Designing a minibinder against Putative Immunity protein 63

The target is Putative Immunity protein 63 from Marinoscillum, or possibly one domain of it: MTIEEVQNEMRRMAQLIGAKSDQLPTVCRLQGGGRPNINISDDGLLSYEAYERGLQVFCYTFTDLEELMYHTFQHVVPAMASAHAMEMDPSGQDFHKHFLIKKIELMSRIKPEWGQRVEDEYNQAPY

The starting binder is a 77-residue minibinder: MLEEILRSMNELEVEDFKIMLREYLKKKGVSSEKIEEAVRSYEKEWEEAKKSGERVEAENKSKLFKLLLQYYAKLAQ

In silico complex, binder last:
Amino acid sequence: MTIEEVQNEMRRMAQLIGAKSDQLPTVCRLQGGGRPNINISDDGLLSYEAYERGLQVFCYTFTDLEELMYHTFQHVVPAMASAHAMEMDPSGQDFHKHFLIKKIELMSRIKPEWGQRVEDEYNQAPY
Amino acid sequence: MLEEILRSMNELEVEDFKIMLREYLKKKGVSSEKIEEAVRSYEKEWEEAKKSGERVEAENKSKLFKLLLQYYAKLAQ
Repeated sequence: MTIEEVQNEMRRMAQLIGAKSDQLPTVCRLQGGGRPNINISDDGLLSYEAYERGLQVFCYTFTDLEELMYHTFQHVVPAMASAHAMEMDPSGQDFHKHFLIKKIELMSRIKPEWGQRVEDEYNQAPY
Repeated sequence: MLEEILRSMNELEVEDFKIMLREYLKKKGVSSEKIEEAVRSYEKEWEEAKKSGERVEAENKSKLFKLLLQYYAKLAQ
């Protein structure tokens, strides 16, 4: 798995939902400052990570590009859905409803099965 | 009040809220360090609210989500 392969797939998916480059993580270009970065280890392990002043904010690891991309867009899409919901309902009466509808819609634009996966996760959530 | 709002959230809603809070604060120019402090404070308060009682159903969860976002955003500034 090369940097170019990850970048190309991520950019392709971002275009499907209208995400801008500054809404995406960097790829093998850790910048710090909380900006998410995708890292590819020498043995091919993929990570979605962020650091602030040298301290790890989070790190998630994956062996599969599709799972990395799902996780990446699960971070990108809610920010876009939140902005949409704020525009659609300035009163706040239906904010969460608009958010969920838009989140599922955007994930479905990337892959129909990802929209279904998100919906299933909500239906199966414990607590 | 705030405890009741927190007790109405399931784990998926908690994750969604953390992402929304991060994005909101980032757009306001808050440092990453303070953003993560706010997120951690929210998580802690949710965990404590979960322990204090059973989950409740919020009558107007959408409105409460927005108010909760504004509350934690104000604390981070």

The site combines target helices with the loops around G92 and Y127. Binder helix 2 lies against target P78, A79, S82, M86, F95, F99 and Y122, and its D16 forms a salt bridge with target K103. Helix 4 sits by target H96, while several binder residues surround target Y127. All structures here are predicted, and each outcome reflects a computed rating of the interface rather than a measurement. Mutations always refer to the binder.

Problem 1. F65, in helix 4, packs against target H96. What does F65K do?

Solution. The variant scores far below the starting design and is dropped. No reliable pose emerges, but a flexible, charged lysine probably replaces the flat ring poorly against histidine.

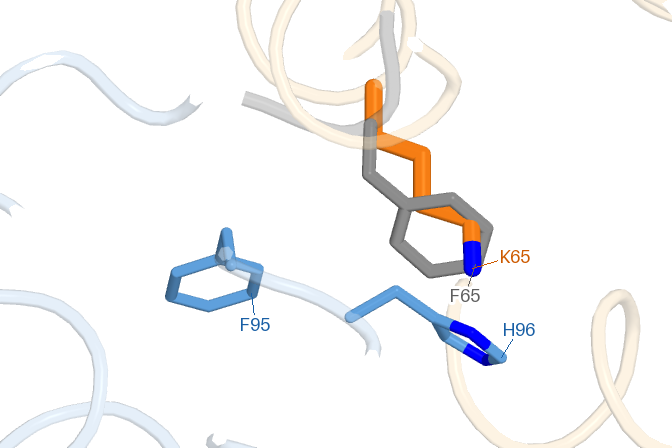
F65K beside target F95 and H96, with the old side chain gray, the new one orange and target residues blue. Dashes in these pictures mark polar contacts in a single prediction; the text follows the consensus of the predictions, so the two can differ.

Problem 2. L12, in helix 2, rests on target E121, Y122 and A125. How does L12N fare?

Solution. The modelled interface deteriorates, so leucine stays. The placement is uncertain; a polar amide likely suits the tyrosine ring and alanine methyl less well than a hydrocarbon does.

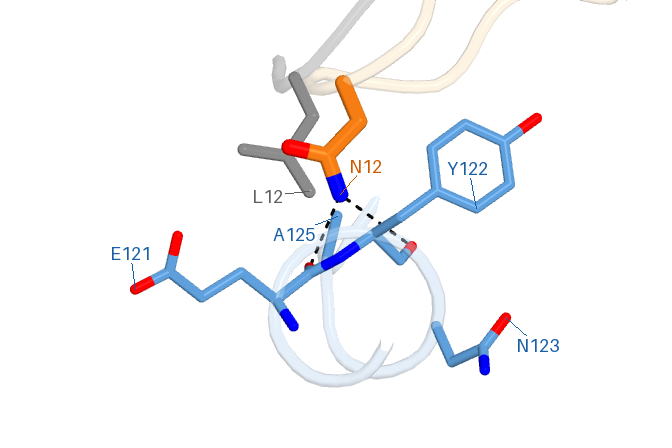
L12N with target E121, Y122 and A125.

Problem 3. This step combines L12V, E36Y and F65K. L12 and F65 have the contacts just described, and E36, in helix 3, has no steady partner. What follows?

Solution. The combination scores below the starting design and is discarded, with no dependable pose. F65K could account for the drop, but the effects cannot be separated.

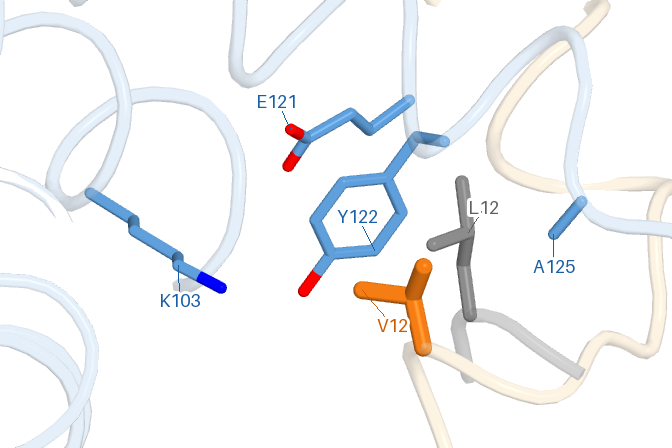
L12V with target E121, Y122 and A125.

Problem 4. E11, in helix 2, grazes target P126. S62, in helix 4, touches target D94 and H96 and hydrogen-bonds to the backbone of F95, H96 and K97. What comes of E11V with S62N?

Solution. The modelled interface improves greatly, making this the best design so far. V11 packs on target P126, and their backbones share a hydrogen bond. N62 trades the serine's contacts for a hydrogen bond to H96. Binder N10 also reaches target Y127, and binder I19 reaches H75. Valine plausibly suits the nonpolar proline ring, though neither mutation can be credited alone.

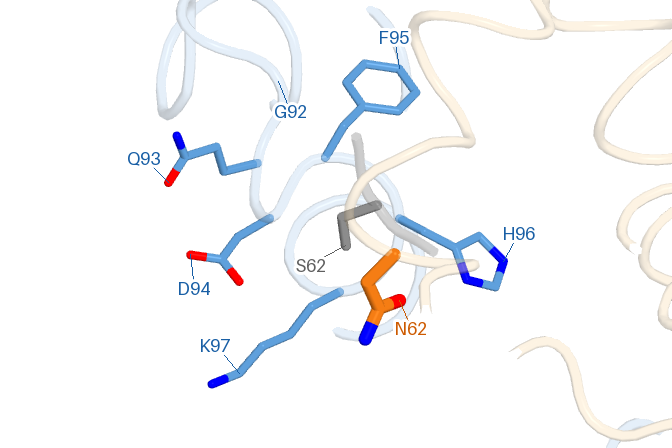
S62N with target D94, F95, H96 and K97.

Problem 5. E36 now brushes target V57. What is the effect of E36Y alone?

Solution. It scores far below the best design so far and is set aside. The model cannot settle on a pose, and the faint original contact does not explain the loss.

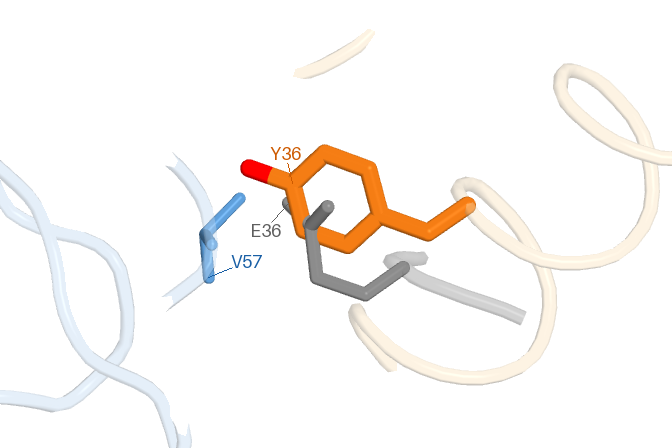
E36Y near target V57, overlaid on the earlier design's pose.

Problem 6. N10, in the loop before helix 2, touches target A125 and Y127. E36 brushes V57, and F65 now lies against both F95 and H96. What do N10T, E36Y and F65K do together?

Solution. The modelled interface deteriorates sharply, and none is kept. T10 retains only A125, Y36 finds no steady partner, and K65 touches and hydrogen-bonds to H96 but leaves F95. Binder I19 loses target H75 and A79, and binder S32 its hydrogen bond to E52. The lysine's new bond apparently cannot offset these scattered losses.

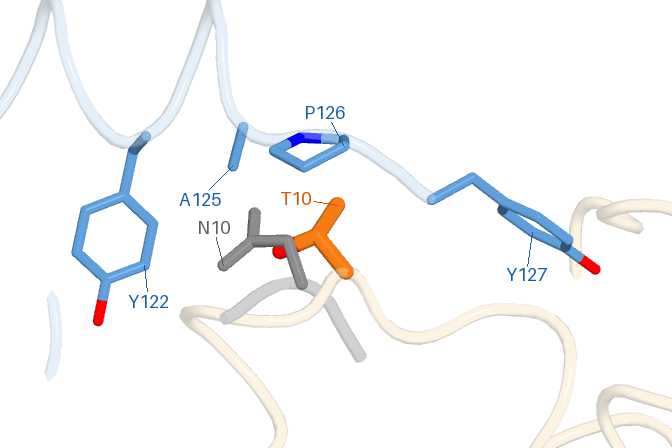
N10T with target A125, P126 and Y127.

Problem 7. With F65 against target F95 and H96, how does F65K alone compare?

Solution. Its score falls far below the best design so far, so F65 remains. No trustworthy pose appears; the likely cost is lost aromatic packing.

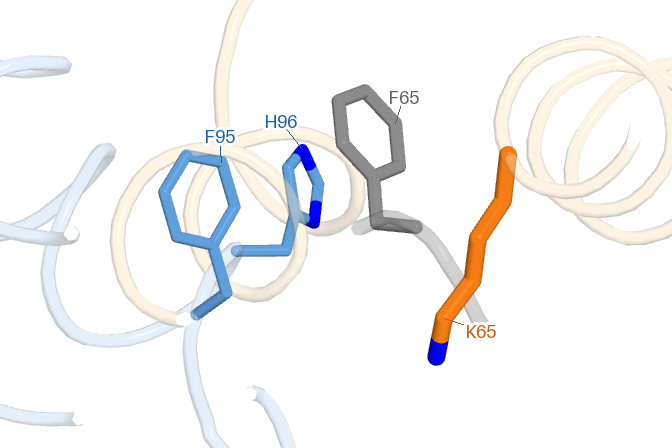
F65K by target F95 and H96, overlaid on the earlier design's pose.

Problem 8. Target Y127 is touched by N10, by K50 in helix 3 and by R55 in the following loop. What happens with N10T, K50Q and R55K?

Solution. The trio scores below the best design so far and is dropped. T10 and K55 preserve their contacts, but Q50 only skims Y127. Binder E13 loses target Y122, F65 loses F95, and S32 loses its bond to E52. Looser packing may be the cause, with no single mutation clearly responsible.

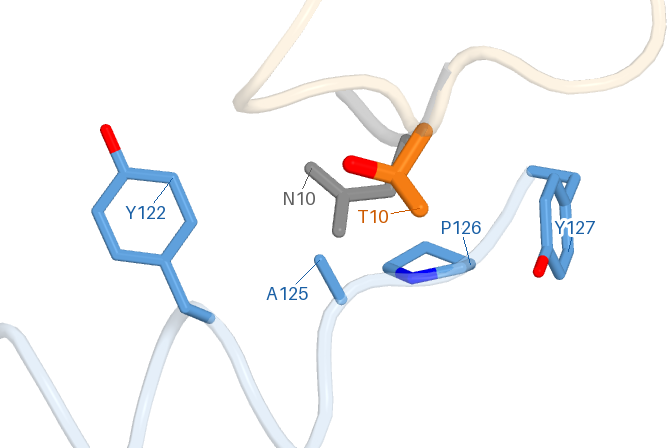
N10T with target Y122, A125 and Y127.

Problem 9. Loop residue M9 grazes target Y127, R22 in helix 2 grazes V57, and N62 hydrogen-bonds to H96. What results from M9W, R22Y and N62Y?

Solution. A large deterioration of the modelled interface rules them out. With no reliable pose, crowding by the rings and loss of the N62 bond are only possibilities.

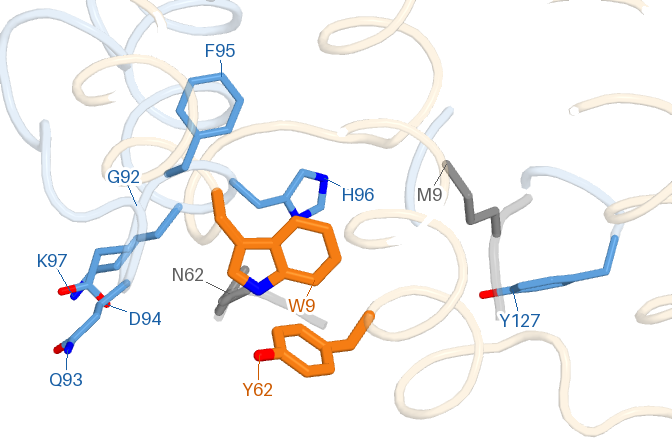
N62Y and M9W with target H96 and Y127, overlaid on the earlier design's pose.

Problem 10. R55 lies on target Y127, and F65 on F95 and H96. How does R55K with F65K perform?

Solution. This pair scores far below the best design so far and is not kept. Its placement is unresolved, and F65K is the likelier cause, given its effect alone.

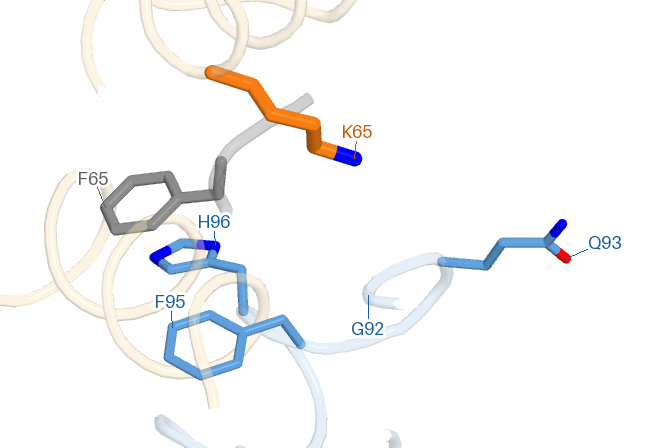
F65K with target F95 and H96, overlaid on the earlier design's pose.

Problem 11. E36 brushes target V57, R55 lies on Y127, and Q70, in helix 4, has no steady target contact. What do E36Y, R55K and Q70L yield?

Solution. The modelled interface improves, and all three carry forward. Y36 packs against target E52, K55 stays on Y127, and L70 remains without a partner. Binder S32 loses its hydrogen bond to E52. Since E36Y alone scored far lower, its effect seems to depend on the accompanying mutations, in a way the contacts do not explain.

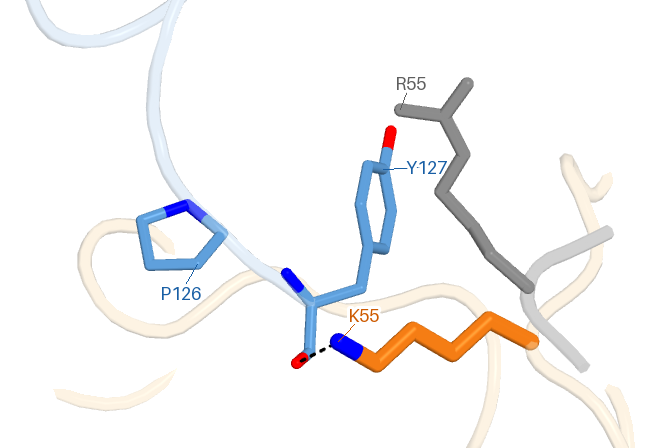
R55K with target P126 and Y127.

Problem 12. N10 still touches target A125 and Y127. What does N10T do by itself?

Solution. It scores far below the best design so far, so asparagine stays. The pose is uncertain. Threonine, branched close to the backbone, may suit this loop less well, even though it could make the same contacts in step 8.

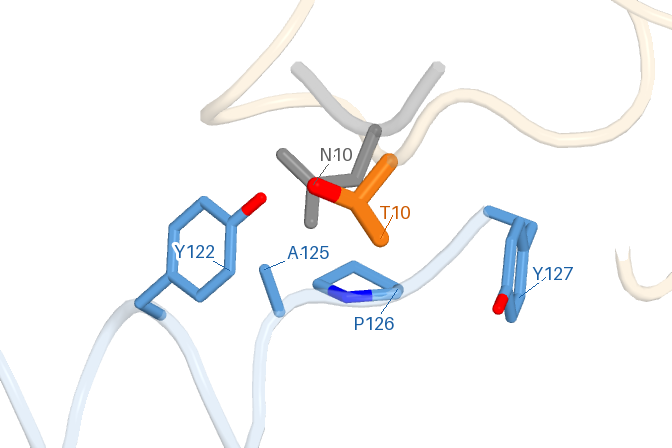
N10T with target A125, P126 and Y127.

Problem 13. L12 rests on target E121, Y122 and A125. What is the result of L12V alone?

Solution. The variant scores above the best design so far and replaces it. V12 keeps Y122 and A125 but gives up E121. The hydrogen bond to Y122 passes from binder D16 to E13, while binder S32 touches target G33 and regains its bond to E52. Valine is nonpolar, unlike asparagine, and its smaller size may let helix 2 settle more closely.

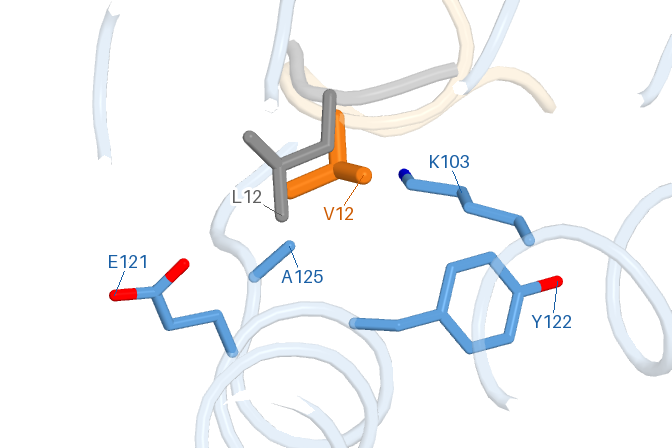
L12V with target E121, Y122 and A125.

Problem 14. F65 still contacts target F95 and H96. How does F65K behave alongside V12?

Solution. The modelled interface deteriorates steeply, and the mutation is dropped. No firm pose is found, suggesting that the gains elsewhere cannot replace the ring.

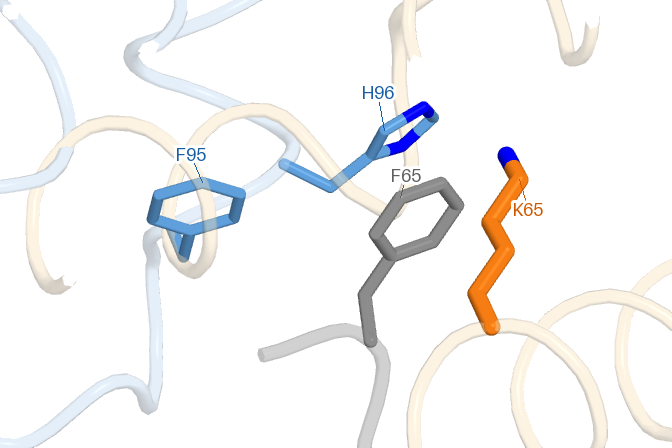
F65K near target F95 and H96, overlaid on the earlier design's pose.

Problem 15. V12 packs on target Y122 and A125, and N62 hydrogen-bonds to H96. What follows from V12E with N62D?

Solution. They score far below the best design so far and are discarded, without a dependable pose. Both add negative charge near acidic target residues, E121 and D94 respectively, so either could be responsible.

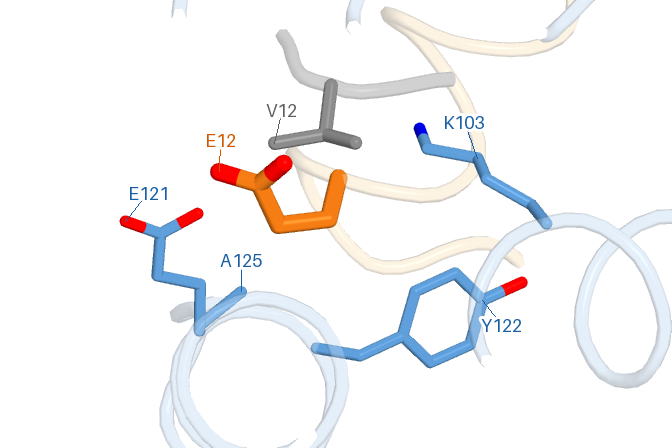
V12E with target E121, Y122 and A125.

Problem 16. N10 sits against target A125 and Y127. How does N10Y compare?

Solution. The modelled interface deteriorates greatly, and N10 is retained. The model offers no convincing placement. Since threonine also scored lower, the loop may need asparagine's particular shape or hydrogen bonding.

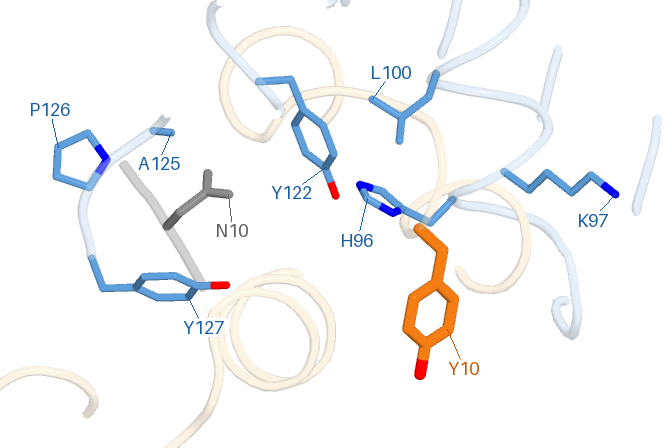
N10Y with target A125, P126 and Y127, overlaid on the earlier design's pose.

Problem 17. L64, in helix 4, has no steady target contact, while F65 touches F95 and H96. What do L64F and F65K produce?

Solution. The variant scores far below the best design so far and is dropped. The binder shifts: F64 takes up target H96, and K65 merely skims S91 and G92. Binder E13, I19 and S32 lose target H96, A79 and G33, respectively. A ring one position earlier seems to reach the histidine only at the expense of other contacts.

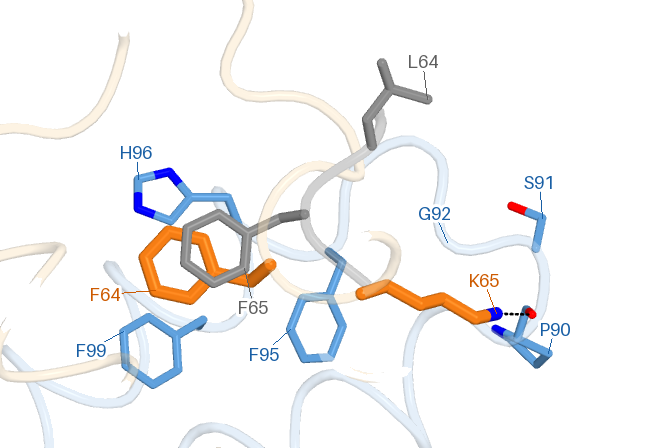
F65K and L64F with target S91, G92, F95 and H96, the old binder overlaid on the new pose.

The best design overall comes from step 13 and carries E11V, L12V, E36Y, R55K, S62N and Q70L. It scores far above the start, and its interface is predicted with confidence.

Its sequence is: MLEEILRSMNVVEVEDFKIMLREYLKKKGVSSEKIYEAVRSYEKEWEEAKKSGEKVEAENKNKLFKLLLLYYAKLAQ

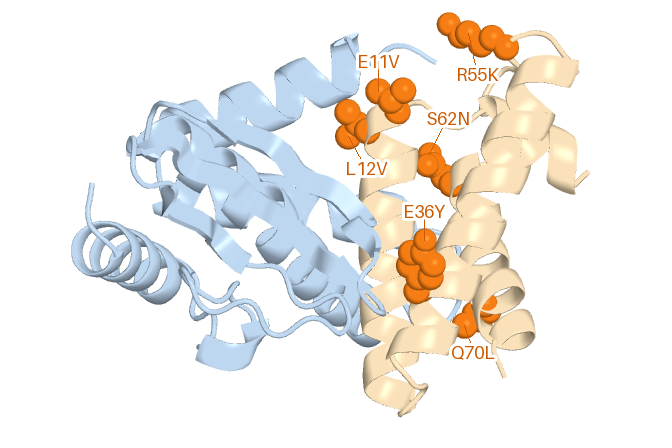
The final complex, with the target pale blue, the binder pale orange and side chains that differ from the start as orange spheres.

The predictions favor an aromatic ring at binder position 65 against target F95 and H96, a small nonpolar side chain at 12 against Y122 and A125, and asparagine at 10 beside A125 and Y127. They also favor V11 on target P126 together with N62 hydrogen-bonded to H96. Y36, K55 and L70 are supported only as a group.

Other modelled contacts were never tested by mutation. Binder I19, M20, Y24 and L69 cover the largely nonpolar surface formed by target P78, A79, M86, F95 and F99. Acidic D16 and E33 pair with target K103 and R53, and K66 hydrogen-bonds to the backbone of target D89 and P90.

The predictions argue against lysine at 65, asparagine at 12, threonine or tyrosine at 10, and tyrosine at 36 without its companions. Acids at 12 and 62, and added rings at 9, 22, 62 and 64, also appear unfavorable, though these were tried only in combinations.